The target is an NlpE C-terminal OB domain-containing protein from an unclassified Acidovorax, possibly a single domain of it.

Target sequence: MRWPAMGMAAGLACVLSGCALTGAAGYPPSASRVLAVPADLPTPRLFDCAAASLARMSEASSAWPGIMRRDDAQGLLESGHFPEWNRSGFRMRIERPPGGGEATLTLKAGGAYLADLGAAQAMNDFEAVLRPCIGAAGGGRTQG

Starting antibody Fv, numbered sequentially along each chain: VH: QVQLQESGAEVMKPGASVKISCKATGYTSKYSSAEWMKQRPGGGLEYIGEIIPGLGIIYYNEKFKGKATFTADTSSNTAYMQLSSLTSEDSAVYYCAREDRGSGYWGQGTTLTVSS VL: DIELTQSPATLSVTPGDSVSLSCRASQSVSLFLHWYQQKSHEPPRLLIKYASKLASGIPSRFSGSGSGTDFTLSINSVETEDFGMYFCGQSLLPPYTFGGGTKLEIK

Computed backbone of the complex, before any changes:
Amino acid sequence: MRWPAMGMAAGLACVLSGCALTGAAGYPPSASRVLAVPADLPTPRLFDCAAASLARMSEASSAWPGIMRRDDAQGLLESGHFPEWNRSGFRMRIERPPGGGEATLTLKAGGAYLADLGAAQAMNDFEAVLRPCIGAAGGGRTQG
Amino acid sequence: QVQLQESGAEVMKPGASVKISCKATGYTSKYSSAEWMKQRPGGGLEYIGEIIPGLGIIYYNEKFKGKATFTADTSSNTAYMQLSSLTSEDSAVYYCAREDRGSGYWGQGTTLTVSS
Amino acid sequence: DIELTQSPATLSVTPGDSVSLSCRASQSVSLFLHWYQQKSHEPPRLLIKYASKLASGIPSRFSGSGSGTDFTLSINSVETEDFGMYFCGQSLLPPYTFGGGTKLEIK
Repeated sequence: MRWPAMGMAAGLACVLSGCALTGAAGYPPSASRVLAVPADLPTPRLFDCAAASLARMSEASSAWPGIMRRDDAQGLLESGHFPEWNRSGFRMRIERPPGGGEATLTLKAGGAYLADLGAAQAMNDFEAVLRPCIGAAGGGRTQG
Repeated sequence: QVQLQESGAEVMKPGASVKISCKATGYTSKYSSAEWMKQRPGGGLEYIGEIIPGLGIIYYNEKFKGKATFTADTSSNTAYMQLSSLTSEDSAVYYCAREDRGSGYWGQGTTLTVSS
Repeated sequence: DIELTQSPATLSVTPGDSVSLSCRASQSVSLFLHWYQQKSHEPPRLLIKYASKLASGIPSRFSGSGSGTDFTLSINSVETEDFGMYFCGQSLLPPYTFGGGTKLEIK
């Protein structure tokens, strides 16, 4: 008879909301933003800023993984294993059309204990670090 | 073993300009960025701004726009700050610092005295 | 600009005492809060980076805690070499700002 382990699994399922929540809520919390990028800022320069910003976030907290994919020509940068839904940390994807224009930031916030911040707050912190870099680098030089 | 060496103390007259240097030793040339701070006697620290040559970035704190000008010579690992139109309010110790993977290196400070 | 308020302004202690210094930010700086020591006629020296990480070469009697707006520097068993000024500084949002300092002095 092979039911003892099934009985315990059924007992866990009968505790009900936890089992339903785990099955339904497998996708990590996320935030998405459209980032205004100076029209004359090349994507490699945008991604240099993003890489520097992610490095600063990672120095502050191990919840921010390093870059795993960067393709300047296709306008894609990803930290951690972004496509995987069950990874921990603040995983970032930055997408910019090959011809330039605005960029889209998507952040997944897995691993609730290490990611005390919500996805939105983590995104706000990243933008706070990123914006000075792209603002200072874009639109040509300051008038000085 | 990064060390930041600032140029020596300066005594200047009002209306003059001064250029303070910050040279890094024990480091590769790719880390030529600099942050600049001001400290008046008995006072706290003020951030003037930063230059990051590898990213083409120059940022000035609004309080110091028109007062401070940053340049860098990457081949000599030297950053510069020029202060223009000096007044007695510019008398202070000026520090350069370079953030390198969160290590935080500070120069020894340059004392500027502006007096008639 | 993010204002950092340090308290107390002065702290008088005897070597061997344990102390805590406070830094409060006017808005969240996340973990981007650093602690510096400054002795007379010397540049600031980094003690704690990113709220709680001990900087290289700093004795383990120094520790930091906090996130967001409220931060604490602790010194366990103050030594005579620890007297001087202590500053907090934030590096989340330019312009980066510093607290007014806490003077640690011998009682």

All structures and binding effects described here are computed predictions, not measurements.

## Round 1: heavy-chain position 30

Heavy-chain K30->R is predicted to weaken binding sharply. The CDR-H1 lysine has no stable contact with the target, and the arginine variant cannot be placed reliably. Since the charge is preserved and no direct contact is at stake, the contacts leave this result unexplained.

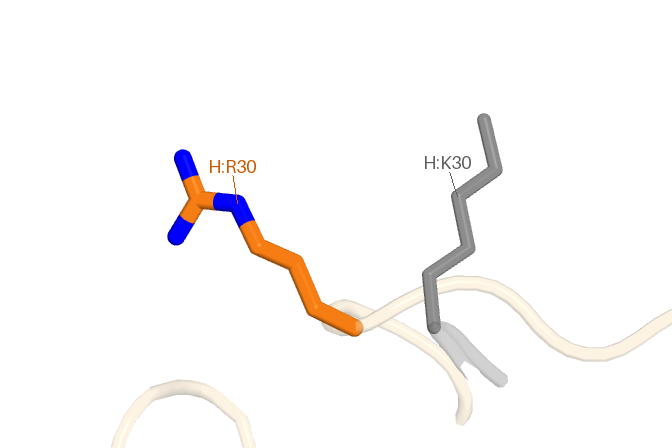
Heavy-chain K30->R laid onto the earlier pose, with the old side chain gray and the new one orange; target residues, blue in close-ups, are too distant to appear. In every panel, a dashed line is a polar contact in that particular model; the text goes by what most predictions agree on, which may be fewer bonds.

## Round 2: light-chain position 32

With light-chain F32->L, predicted affinity decreases steeply. The CDR-L1 phenylalanine rests against target R56, M57, A60 and V129, whereas the leucine variant finds no dependable binding position. Leucine is also hydrophobic, but it probably cannot cover this patch as a broad, flat ring does.

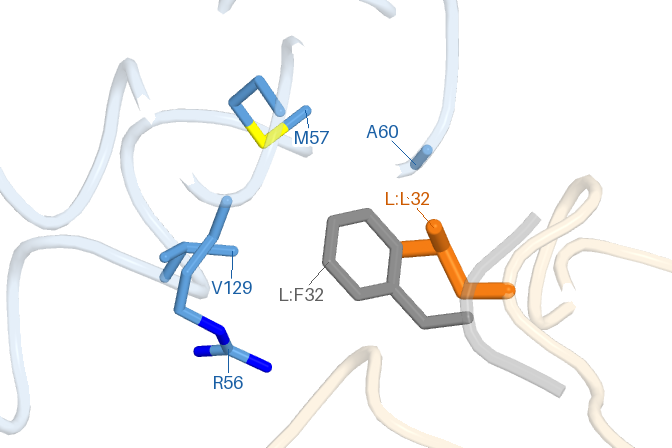
Light-chain F32->L laid onto the earlier pose, with target R56, M57, A60 and V129.

## Round 3: light-chain position 52

Light-chain S52->T is predicted to be harmful. Neither residue at this CDR-L2 position holds a lasting target contact, yet the binder shifts on the target. The added methyl group may disturb the loop carrying light-chain Y50 and K53, which both touch target E59, but the contacts do not establish a cause.

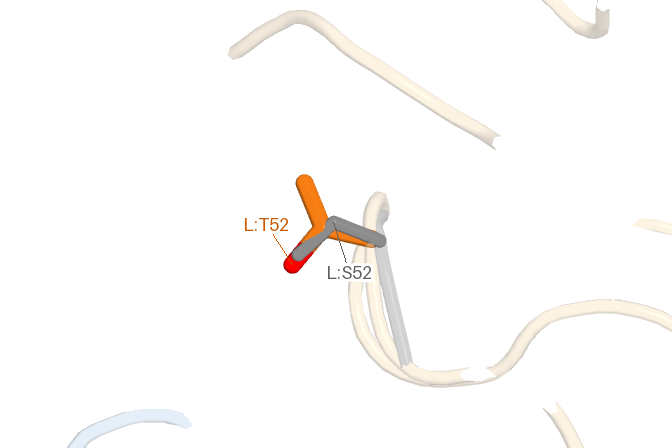
Light-chain S52->T, with the old binder laid onto the new pose and no target residue near enough to draw.

## Round 4: light-chain position 91

Light-chain S91->D leaves predicted affinity about the same. The CDR-L3 serine makes a backbone hydrogen bond to target R56, and aspartate keeps it while adding a salt bridge to that arginine. Elsewhere, heavy-chain L55 loses its packing against target D48. That loss, or the cost of taking a charge out of water, may offset the new pairing. The starting design remains the current lead.

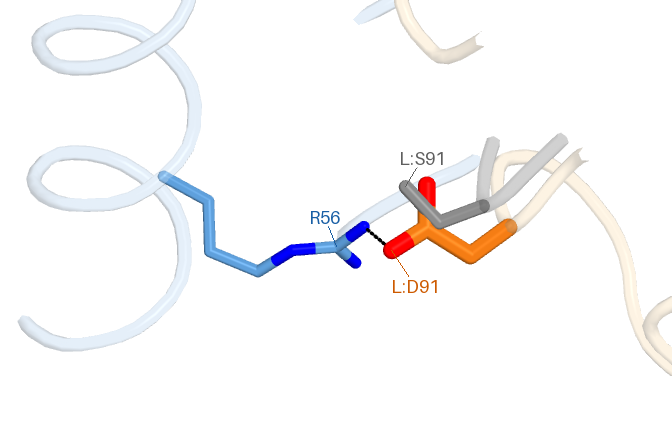
Light-chain S91->D beside target R56.

## Round 5: heavy-chain position 55

The modelled interface deteriorates badly with heavy-chain L55->F. This CDR-H2 leucine lies against target D48 and makes a backbone hydrogen bond to target R45. With phenylalanine, no trustworthy arrangement emerges. The larger, stiffer ring may not fit where the backbone must approach the target closely.

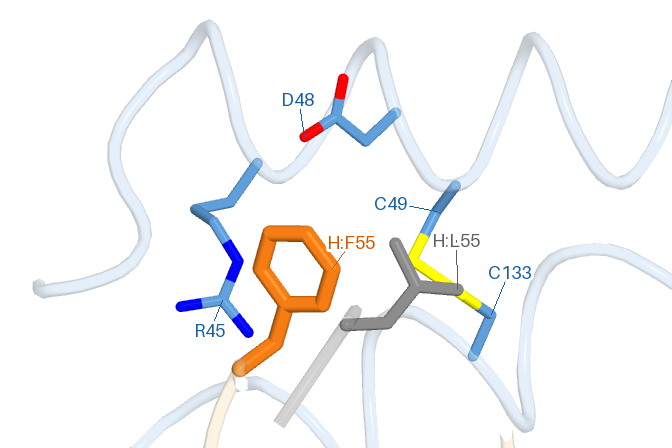
Heavy-chain L55->F laid onto the earlier pose, with target R45, D48, C49 and C133.

## Round 6: light-chain position 50

Light-chain Y50->K is predicted to destabilize the complex severely. The CDR-L2 tyrosine lies across target E59 and A60, while the lysine variant has no convincing placement. Lysine could in principle pair with the glutamate, but the ring's packing surface appears to matter more than a complementary charge.

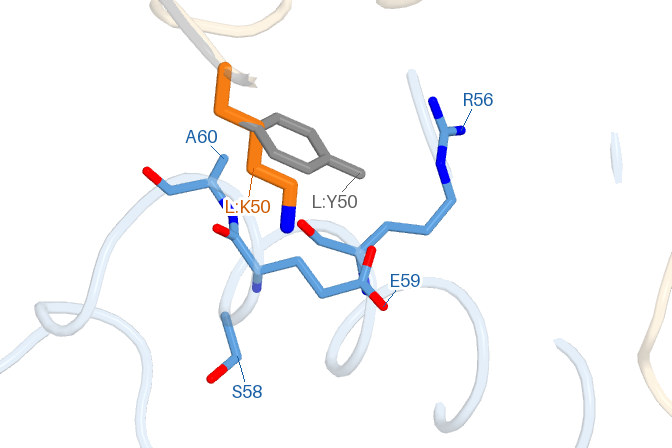
Light-chain Y50->K laid onto the earlier pose, with target R56, S58, E59 and A60.

## Round 7: heavy-chain position 56

Heavy-chain G56->D is predicted to strengthen binding. The CDR-H2 glycine only grazes target R45 and R141, and aspartate brushes the same residues plus target T142. No salt bridge appears, so the benefit may come from looser attraction between the new negative charge and the nearby arginines. The swap is carried forward into the current lead.

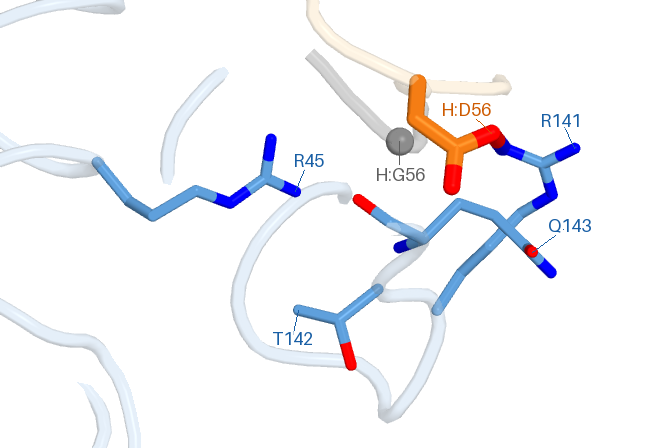
Heavy-chain G56->D with target R45, R141, T142 and Q143.

## Round 8: heavy-chain position 55

With heavy-chain L55->E, predicted affinity decreases greatly. Leucine provides packing against target D48 and a backbone bond to target R45, and the glutamate variant cannot be positioned with confidence. Repulsion from D48 is plausible. Taken with the phenylalanine result, this suggests that the site prefers an uncharged side chain of leucine's size and shape.

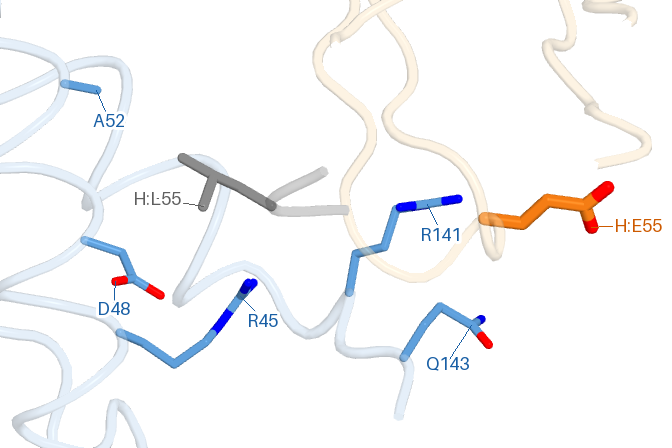
Heavy-chain L55->E laid onto the earlier pose, with target R45, D48, A52, R141 and Q143.

## Round 9: light-chain position 32

Light-chain F32->V is predicted to be very harmful. Phenylalanine spans target R56, M57, A60 and V129, and with valine the binding position becomes uncertain. Valine has even less reach than leucine, reinforcing the inference that this patch needs a large ring and that hydrophobicity alone is insufficient.

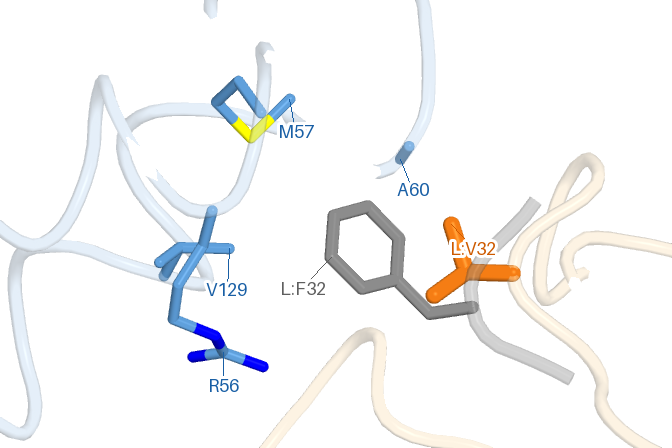
Light-chain F32->V laid onto the earlier pose, with target R56, M57, A60 and V129.

## Round 10: heavy-chain position 56

Heavy-chain D56->Y is predicted to weaken binding substantially. Tyrosine replaces the aspartate's light touches on target R45, R141 and T142 with real packing against R45. However, the binder moves, and heavy-chain L55 loses its backbone hydrogen bond to that arginine. The ring seems a poor trade for the charge and the neighboring bond.

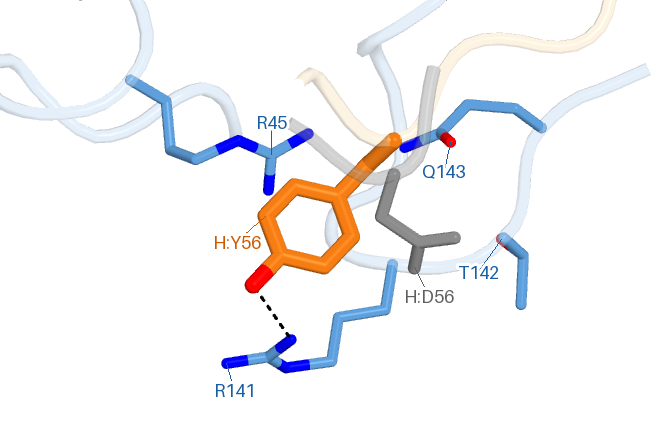
Heavy-chain D56->Y with target R45, R141, T142 and Q143.

## Round 11: heavy-chain position 56

Under heavy-chain D56->S, the modelled interface deteriorates markedly. Serine skims target R45 and A136, where aspartate skims R45, R141 and T142. Such faint contacts hardly explain the size of the drop. Still, glycine, tyrosine and serine all trail aspartate, which points to negative charge as the useful property.

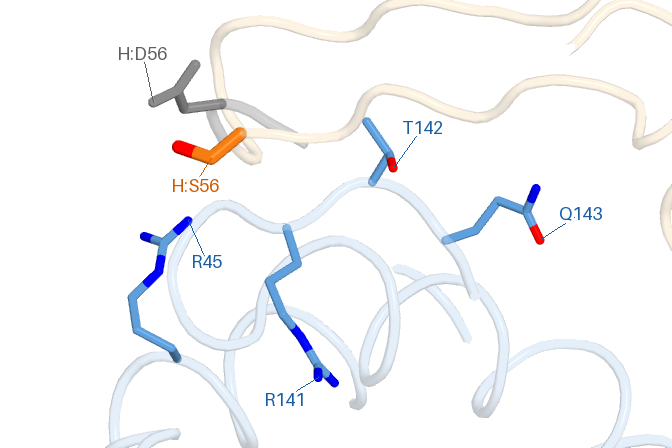
Heavy-chain D56->S with target R45, R141, T142 and Q143.

## Round 12: light-chain position 94

Light-chain P94->M is predicted to stabilize the complex. Both residues at this CDR-L3 position sit against target P132, and the gains appear elsewhere. Heavy-chain I57 now packs against target C133, and light-chain Y96 forms a hydrogen bond to target R56. Heavy-chain G102 regains a backbone bond to target E59 that the starting design also has.

Methionine preserves the nonpolar contact while lifting proline's constraint on the backbone, which may let both chains settle more closely. The swap joins heavy-chain G56->D in the current lead.

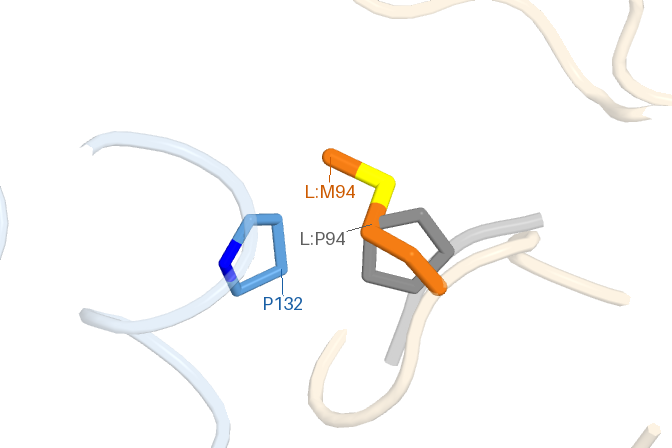
Light-chain P94->M beside target P132.

## Round 13: heavy-chain position 30

Heavy-chain K30->R, applied to the current lead, is predicted to be harmless but no help. The lysine now forms a salt bridge with target D48, and arginine does likewise, so either positive residue appears to serve. Lysine stays. The contrast with round 1 shows that a swap's predicted effect can depend on the design around it.

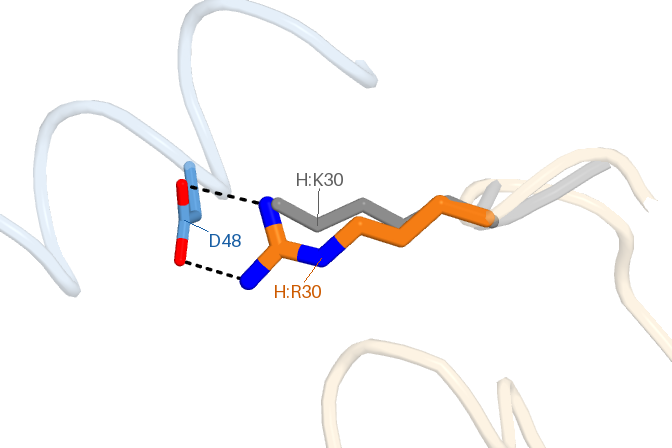
Heavy-chain K30->R beside target D48.

## Round 14: heavy-chain position 100

Predicted affinity is essentially unchanged by heavy-chain D100->G. Neither residue at this CDR-H3 position engages the target consistently, which may explain the tolerance. Heavy-chain D56 loses the backbone hydrogen bond to target R45 that it has in the current lead, at no evident net cost. The swap is not kept.

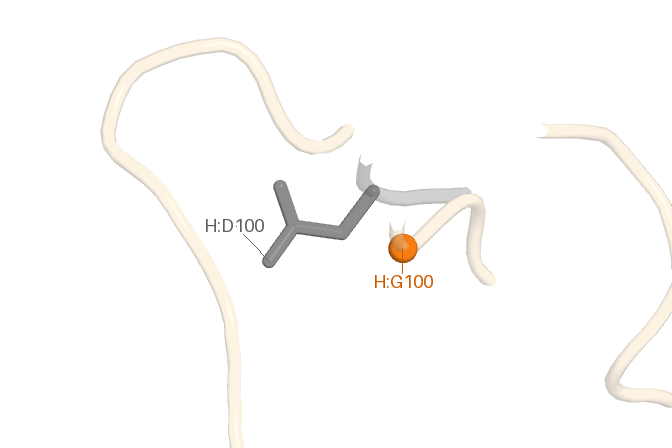
Heavy-chain D100->G, with no target residue close enough to draw.

## Round 15: heavy-chain position 102

Heavy-chain G102->A is predicted to be roughly neutral. The CDR-H3 glycine makes a backbone hydrogen bond to target E59, while alanine keeps no persistent contact. The backbone bond from heavy-chain D56 to target R45 also disappears. Neither bond seems essential here, and the current lead stands.

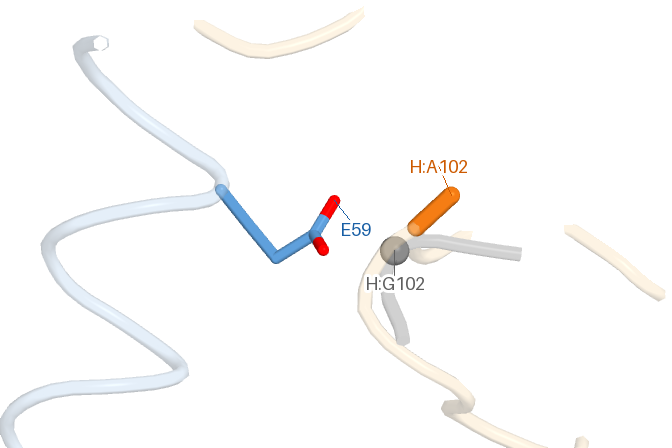
Heavy-chain G102->A beside target E59.

## The final design

The best design carries heavy-chain G56->D + light-chain P94->M. Its predicted binding is far stronger than that of the start, although the modelled interface has only moderate confidence.

Final sequence: VH: QVQLQESGAEVMKPGASVKISCKATGYTSKYSSAEWMKQRPGGGLEYIGEIIPGLDIIYYNEKFKGKATFTADTSSNTAYMQLSSLTSEDSAVYYCAREDRGSGYWGQGTTLTVSS VL: DIELTQSPATLSVTPGDSVSLSCRASQSVSLFLHWYQQKSHEPPRLLIKYASKLASGIPSRFSGSGSGTDFTLSINSVETEDFGMYFCGQSLLMPYTFGGGTKLEIK

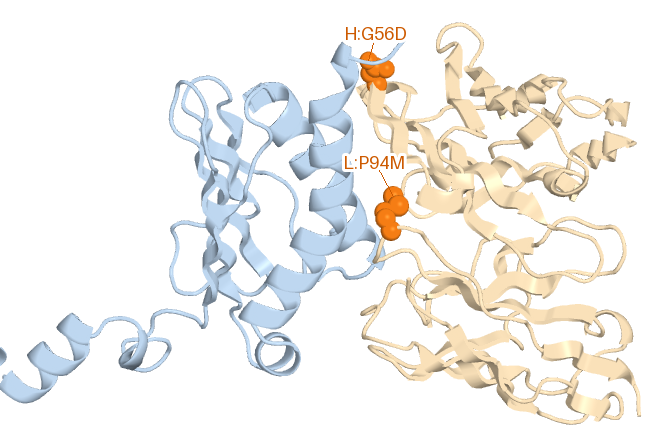
The whole final complex, with the target pale blue, the binder pale orange and the side chains that differ from the start as orange spheres.

## What this target wants

The predictions favor aromatic rings on the helical surface around target R56 to A60. Light-chain F32 covers target R56, M57, A60 and V129, and light-chain Y50 covers target E59 and A60. Target R56 also forms salt bridges with heavy-chain E50 and E99 and a hydrogen bond with light-chain Y96, though those positions are untested. An additional acid at light-chain 91 brings no predicted gain.

Around target R45 and D48, the favored combination is leucine at heavy-chain 55, aspartate at 56 and a positive side chain at 30, where lysine is the safer choice. Along target P132, C133 and A137, nonpolar side chains supply the contact, with methionine preferred to proline at light-chain 94 and isoleucine present at heavy-chain 57.

The predictions argue against smaller aliphatic residues at light-chain 32, lysine at light-chain 50 and threonine at light-chain 52. They also disfavor phenylalanine or glutamate at heavy-chain 55 and loss of the acid at heavy-chain 56. Heavy-chain 100 and 102 tolerate the small residues tried, without predicted benefit.